# A nanobody against a Spongiactinospora anti-sigma factor antagonist

A tryptophan, with its broad indole ring, is the landmark of this binding site. It sits on a largely helical surface of an anti-sigma factor antagonist from Spongiactinospora, among aliphatic side chains and several arginines. The binder is a nanobody of 120 residues. All structures and binding effects here are computed, and would take experiments to confirm.

Target sequence, possibly one domain of the protein: MDDDTLTIATATRHGVLVVRPAGRLVWNTAGIWHSWLETLPQDRLDGPVLIDLAELAFLDATGVSCLINAHRHLRRPGAAVAFARPGARVTRWLQVTGLLALLPVFDTTEAALRSLLRPMVTP

Starting nanobody: QVQLQESGGGLVQPGGSLRLSCAASGLTSSMNAMSWYRQAPGKERELVATTVNPGGVTQYADSVKGRFTISRDNAKNTVSLQMNSLKPEDTAVYYCNLVVFRGDSGEKYWGQGTQVTVSS

Backbone model:
């Protein structure tokens, strides 16, 4: 598409920062993503993060790199990062690259939130 | 047209090191992922490490973090896996994998595998 765009919305749910990229995360929109990550206020980063992929229509190889980098950048001791609701195209890319086995990806927001809010000490 | 050739497998004692290498011939796209998978007898093939271009971002399975390092030479289209502090559970056939991103689709290529055996 000649009109590649990316927007990023945020919200807080149950102490989790929810980040929702919308549009296309690709080679020529990656700068928007990187700029957003670098300008994210520290007071929004003291808890777990959920990256909600439901409105991400497309991603290319650069976009895959962007998601890996966000996972690494946003993780902290005691504060995990998860992904939720990838569409069919995004899921296929995560499957083909093998990243579904390496990244915490969930079908629903609720499952991701349960994982992120689980106590560190488990039975 | 794309072909992958692994090398560097062998027999090594626990605690030892090996370096695997995989050369991709015929690769013309800079938008790709190169990965190492492994498969132990009776187990399913599992992703060990991946590197994604552009950006060169890497990711590892938890079982190898801190011990294995994936690296890539884009000029030679070669990916390497430096394996340190090897354990018997690392014994497997290691496969090079390439995914080429082409618009909405990906083309997946596999090497033939190289055996790594960690045994005293």

Numbering runs sequentially along each chain and follows no antibody scheme. In the starting model, the binder's CDR2 lies along the target helix running from Ala61 to Arg72, while CDR3 reaches across target Trp93, Val96 and Thr97. Framework Leu47 rests against the target's Gly98 and Leu102. Each round mutates the best design so far and is compared with it.

## Binder position 50 and the CDR3 loop

In round 1, Thr50Ser renders the binder less potent in the prediction. The CDR2 threonine only grazes target Thr97, Leu99 and Leu102, and with serine the complex cannot be modelled reliably. Serine keeps the hydroxyl but gives up a methyl group, which suggests that even a little nonpolar bulk matters here. Threonine stays.

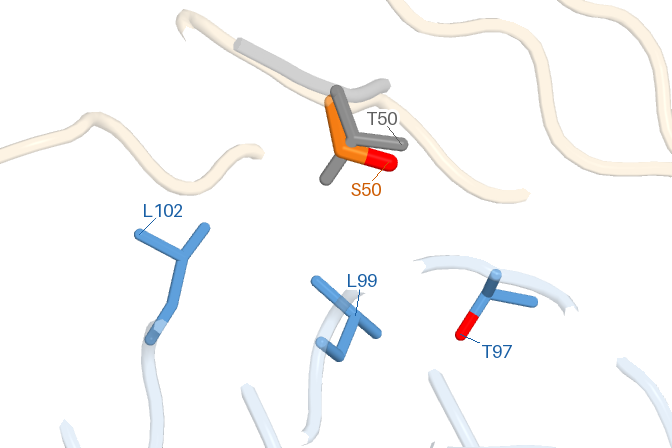
Thr50Ser beside target Thr97, Leu99 and Leu102, with the old side chain gray, the new one orange and target residues blue, as in all the close-ups. Only one of the repeated predictions is pictured each time, with dashes for its possible hydrogen bonds; the text counts only contacts that most of the models share.

Round 2 combines Val99Phe, Phe101Val and Gly103Glu, and predicted binding falls. Originally, binder Val99 leans on target Val96, Phe101 lies against target Ala61, Trp93 and Thr97, and Gly103 skims target Phe58 and Trp93. The variant has no dependable placement. Moving the aromatic ring may spoil the fit, but the three changes cannot be separated, and none is kept.

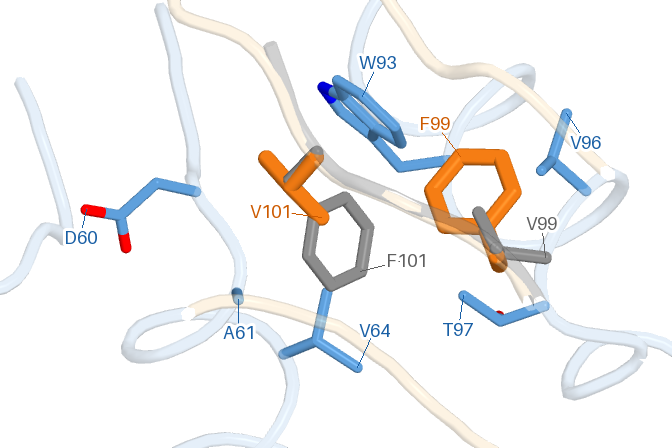
Phe101Val and Val99Phe laid onto the earlier design's pose, near target Ala61, Trp93, Val96 and Thr97.

Judged against the best design so far, Ser105Thr in round 3 makes no real change to computed binding. Serine brushes target Trp93, and threonine brushes both Trp93 and Arg92. Elsewhere, binder Asp104 settles against target Arg89 while Pro54 leaves target Thr62. The added methyl seems too peripheral to matter, and serine remains.

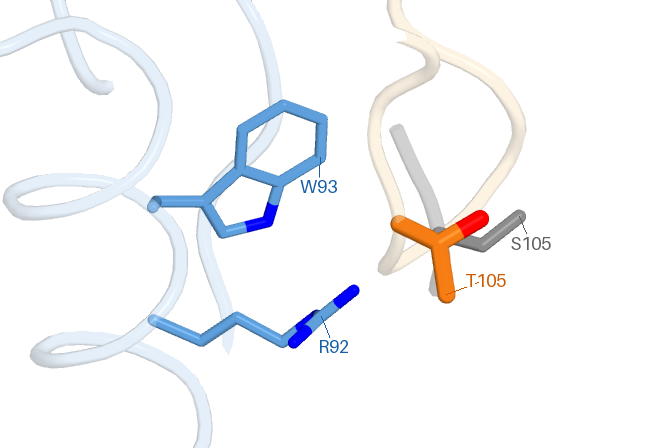
Ser105Thr near target Arg92 and Trp93.

With Val99Leu, Phe101Glu and Arg102Lys in round 4, the binder is expected to grip the target less well. No convincing complex emerges to compare with the old contacts of Val99 and Phe101, or with binder Arg102's light touch on target Trp93. A carboxylate in the ring's largely nonpolar berth could be costly to desolvate, although the other mutations may contribute. The set is dropped.

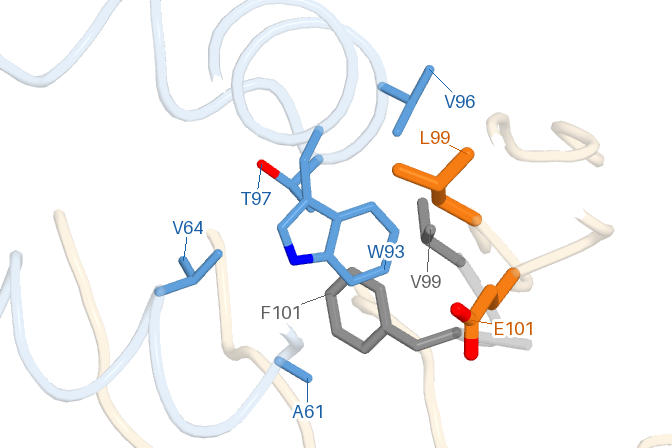
Phe101Glu and Val99Leu with target Ala61, Val64, Trp93, Val96 and Thr97.

Round 5 sets Phe101Gly, Gly103Val and Gly106Lys against the best design so far, and the predicted advantage goes to the existing design, which stays. The ring disappears, both glycines that skim target Trp93 acquire side chains, and the binding mode becomes uncertain. Loss of Phe101 is common to all three CDR3 combinations, making it a reasonable suspect, though it is never changed alone.

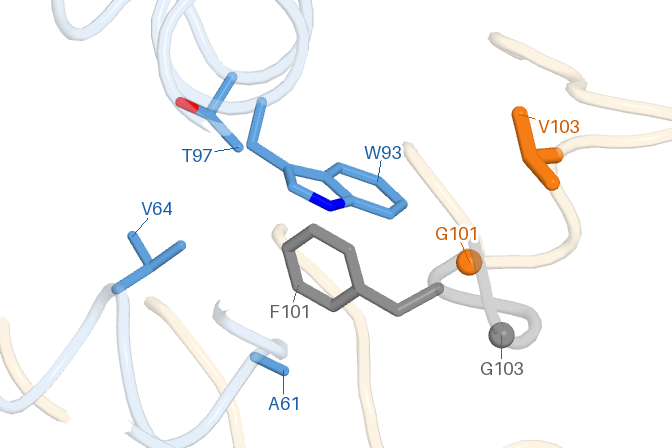
Phe101Gly and Gly103Val laid onto the earlier design's pose, near target Ala61, Val64, Trp93 and Thr97.

## The CDR2 turn and the CDR3 tip

For Val57Leu in round 6, the predicted outcome is a loss of affinity. Binder Val57 sits against Ser65 and Ile68 on the target helix, whereas the leucine variant cannot be placed with any assurance. The likely reading is that there is little room for a longer side chain. Valine is retained.

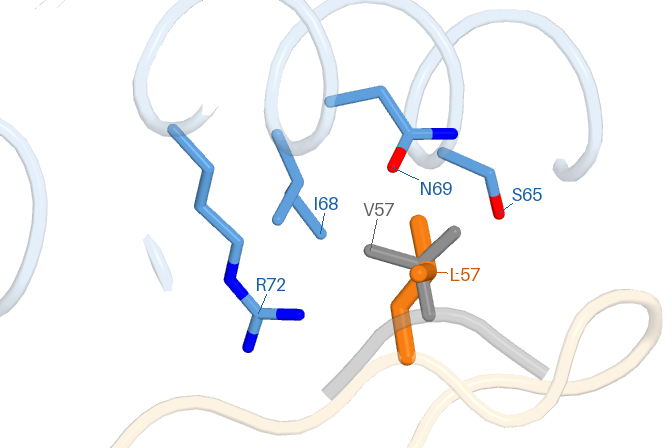
Val57Leu facing target Ser65, Ile68, Asn69 and Arg72.

Asn53Gln, in round 7, leaves the modelled binder neither more nor less potent. Both amides make only glancing contact with target Ala61. The extra methylene apparently brings no new partner within reach, and the mutation is not adopted.

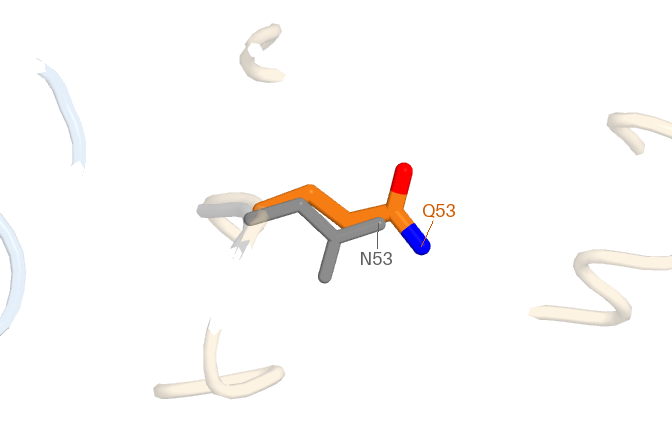
Asn53Gln, with no target residue close enough to be drawn.

After Asp104Glu in round 8, predicted binding is essentially unchanged. Either acid rests against target Phe58 and forms a salt bridge with target Arg89. Arginine's long, flexible side chain can presumably meet a carboxylate at either length. Aspartate stays.

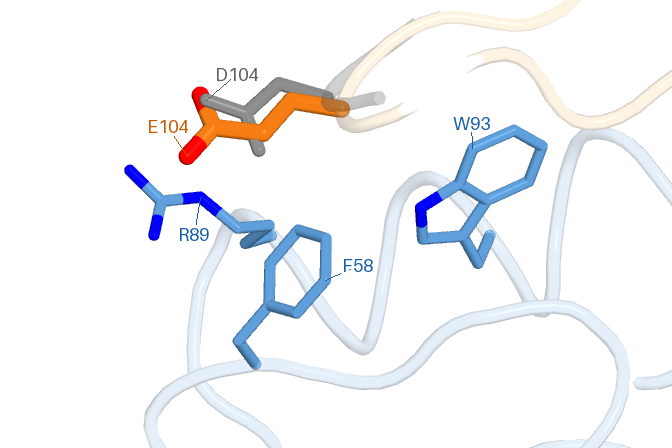
Asp104Glu with target Phe58, Arg89 and Trp93.

Relative to the best design so far, Gly103Glu alone in round 9 confers no change in computed binding and is set aside. Glutamate keeps glycine's faint contacts with target Phe58 and Trp93 and approaches Arg89 without forming a salt bridge. This tolerance points to binder positions 99 and 101 as the likelier trouble in round 2.

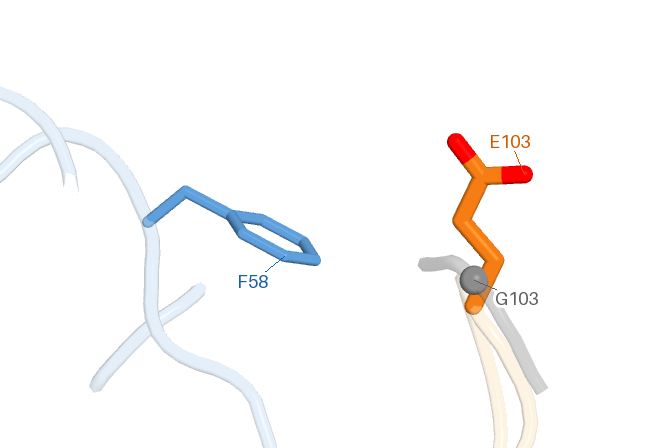
Gly103Glu near target Phe58.

## The leucine patch and the CDR3 rim

With Thr50Ile in round 10, the binder is predicted to grip the target far better. Where threonine hardly reached the surface, isoleucine sits firmly against target Thr97 and Leu99. It keeps the beta branch and replaces the hydroxyl with an ethyl group, plausibly filling a nonpolar gap, which also fits the serine result.

The neighbours shift too. Binder Val52 picks up target Ala61, Gln59 picks up Leu99 and Phe101 picks up Asp60, while binder Pro54 gives up target Ala61, Thr62 and its backbone hydrogen bond to Ser65. This becomes the best design so far.

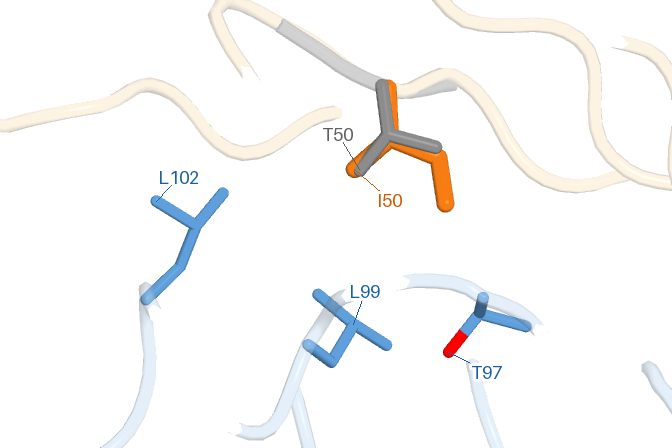
Thr50Ile with target Thr97, Leu99 and Leu102.

Round 11 compares Gln59Met with that design, and the predicted advantage goes to the variant. Glutamine lies against target Leu99 and Leu102, whereas methionine contacts Ile68, Leu102 and Leu103. A flexible thioether probably suits these aliphatic partners better than an amide that needs hydrogen bonds. Met59 is carried forward alongside Ile50.

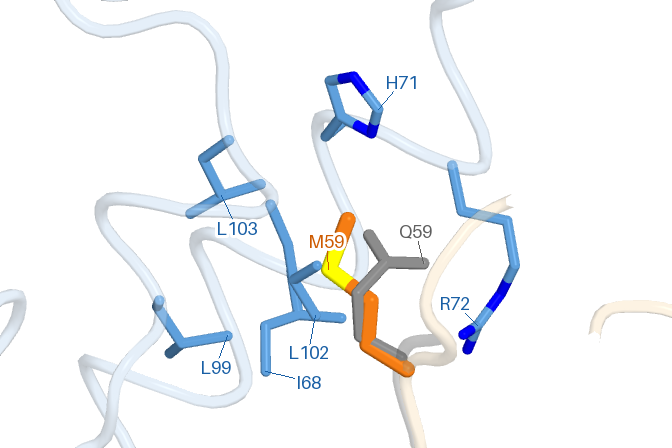
Gln59Met among target Ile68, His71, Arg72, Leu99, Leu102 and Leu103.

For Ser105Asp in round 12, the prediction is no change in affinity. Serine just reaches target Trp93, and aspartate adds only fleeting contact with Arg92 and Val96. Opposite charges are now close, but no salt bridge forms, and serine is kept.

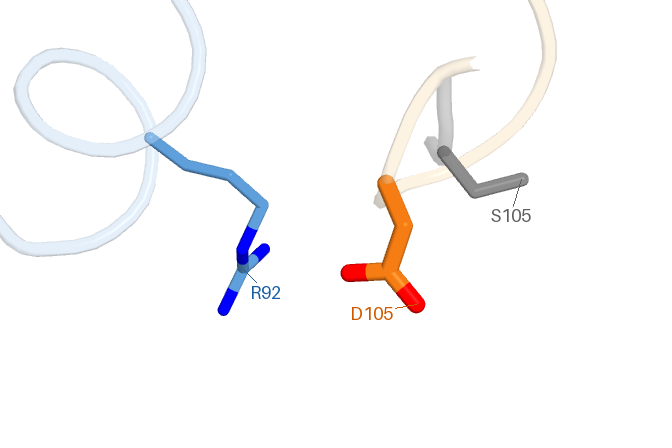
Ser105Asp near target Arg92.

In round 13, Ile50Thr, Met59Gln and Glu107Thr together render the modelled binder far less potent. Binder position 50 lets go of target Thr97 and only grazes Leu99, while glutamine keeps target Ile68 and Leu102 but loses Leu103. Neither residue at binder position 107 makes steady contact, and Asp104 moves against target Arg89. Undoing the two earlier hydrophobic gains is the probable cause, and the variant is discarded.

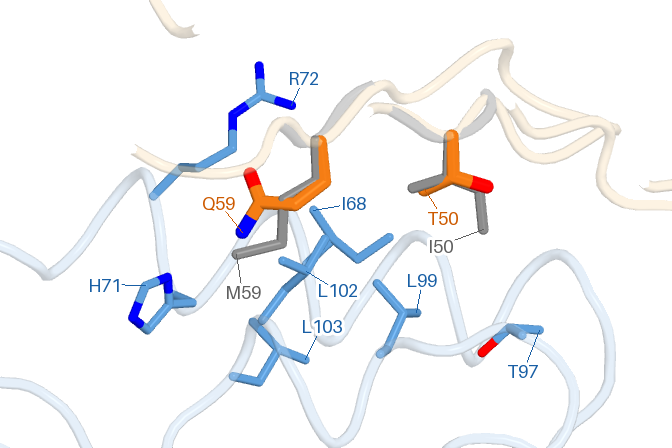
Met59Gln and Ile50Thr with target Ile68, Arg72, Thr97, Leu99, Leu102 and Leu103.

## The Ala61 to Arg72 helix and its surroundings

After Thr58Trp in round 14, predicted binding is reduced. Threonine's backbone hydrogen bond to target Arg72 gives way to tryptophan lying against that arginine. Binder Val52 trades target Ala61 for Ile68, Pro54 regains target Ala61 and Thr62, and Phe101 loses target Asp60. Indole can pair well with arginine, but here it apparently fails to repay the lost bond and the rearrangement. Thr58 stays.

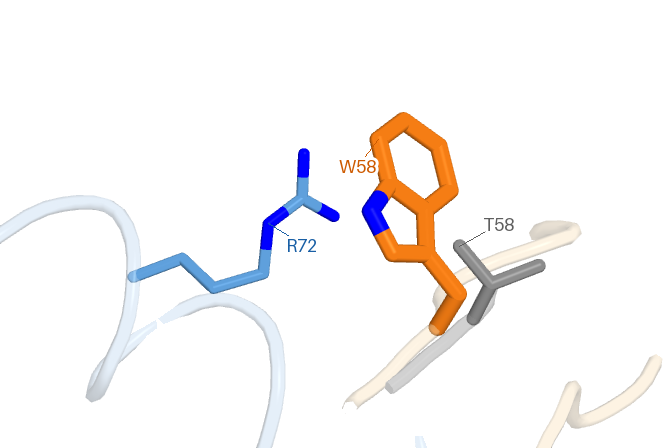
Thr58Trp beside target Arg72.

Judged against the best design so far, Met31Glu, Val57Ala and Ser105Asp in round 15 improve computed binding, and all three are carried forward. Binder Met31 lay against target Trp27, Asp60 and Ala61. Glutamate keeps Ala61 but puts a like charge near Asp60, which hardly explains a gain. Ala57 holds target Ser65 and Ile68 while releasing Asn69, and binder Asp105 now forms a salt bridge with target Arg92.

Elsewhere, binder Val52 gains target Val64, Pro54 recovers its backbone hydrogen bond to Ser65, Val99 gains Thr97, and Met59 loses Ile68. A smaller residue at 57 may let CDR2 settle closer, consistent with the leucine result. Still, no single mutation can take the credit, and Ser105Asp alone was neutral.

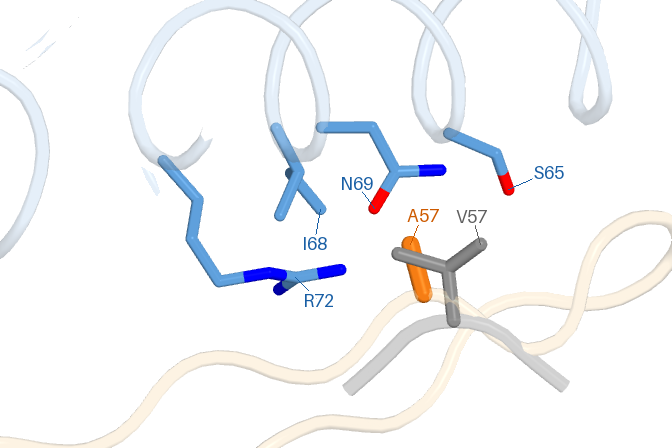
Val57Ala facing target Ser65, Ile68, Asn69 and Arg72.

With Pro54Ala in round 16, the binder is expected to grip about as well as before. Alanine keeps the backbone hydrogen bond to target Ser65 and adds contact with Ala61 and Thr62. Binder Glu31 swaps side-on contact with target Ala61 for a hydrogen bond to its backbone, Met59 regains Ile68, and Asp105 adds a backbone hydrogen bond to Arg92. Meanwhile binder Val52 loses target Val64 and Phe101 loses Asp60. The exchanges seem to cancel, and proline remains.

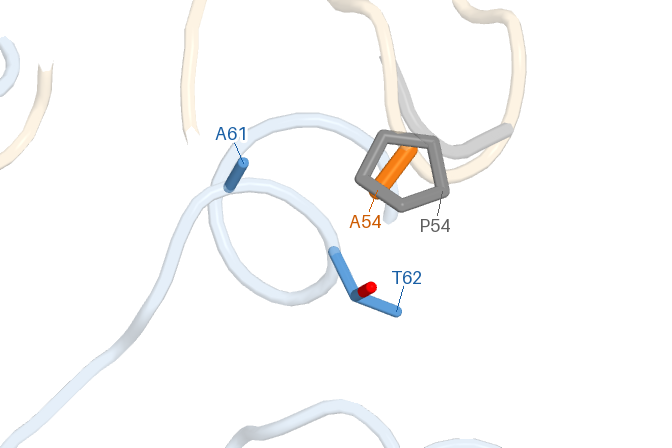
Pro54Ala near target Ala61 and Thr62.

Round 17 weighs Ile50Thr alone against the best design so far, and the predicted advantage lies with isoleucine, which stays. Close contact with target Thr97 and Leu99 dwindles to a slight touch on Leu99, and binder Lys108 loses its hydrogen bond to the backbone of target Val96. Nonpolar bulk at position 50 appears to matter in this background too.

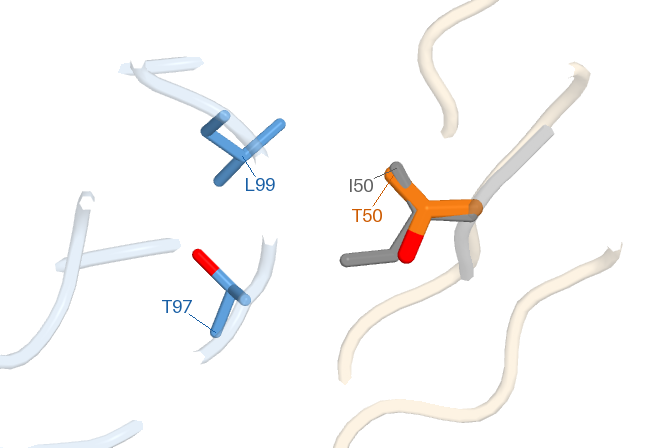
Ile50Thr with target Thr97 and Leu99.

## What this surface asks of a binder

The best design overall comes from round 15 and carries Met31Glu, Thr50Ile, Val57Ala, Gln59Met and Ser105Asp. It is predicted to bind far better than the starting nanobody, and its interface is modelled with confidence.

Final sequence: QVQLQESGGGLVQPGGSLRLSCAASGLTSSENAMSWYRQAPGKERELVAITVNPGGATMYADSVKGRFTISRDNAKNTVSLQMNSLKPEDTAVYYCNLVVFRGDDGEKYWGQGTQVTVSS

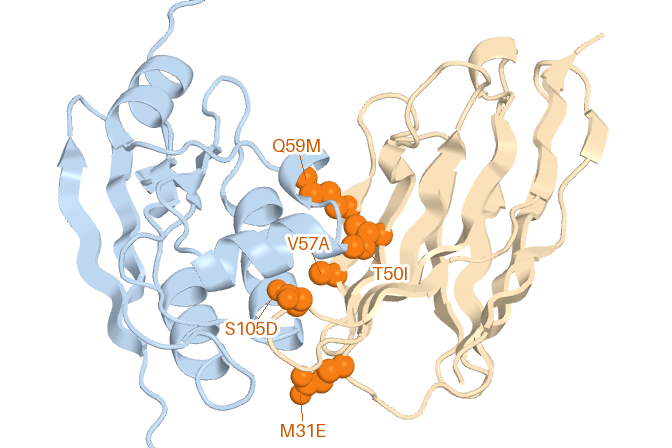
The whole final complex, with the target pale blue, the binder pale orange and side chains that differ from the start as orange spheres.

Above all, the predictions favor hydrophobic side chains over the target's Thr97, Leu99, Leu102 and Leu103. Isoleucine at binder position 50 and methionine at 59 each help on their own, beside framework Leu47. In CDR3, the models favor keeping Phe101 against target Ala61, Val64, Trp93 and Thr97, with Val99 and Lys108 at target Val96, although the evidence for 99 and 101 comes from combined mutations and Lys108 is never varied.

Along the target helix, they favor a compact residue at binder position 57 and preserved backbone hydrogen bonds from positions 54 and 58 to target Ser65 and Arg72. Acids at binder 104 and 105 complement target Arg89 and Arg92, but the rim is forgiving, and the single changes tried at 53, 54, 103, 104 and 105 make little predicted difference.

The choices to avoid, on these predictions, are a small polar residue at binder position 50, a return to glutamine at 59, leucine at 57, tryptophan at 58, and CDR3 rearrangements that sacrifice the ring of Phe101.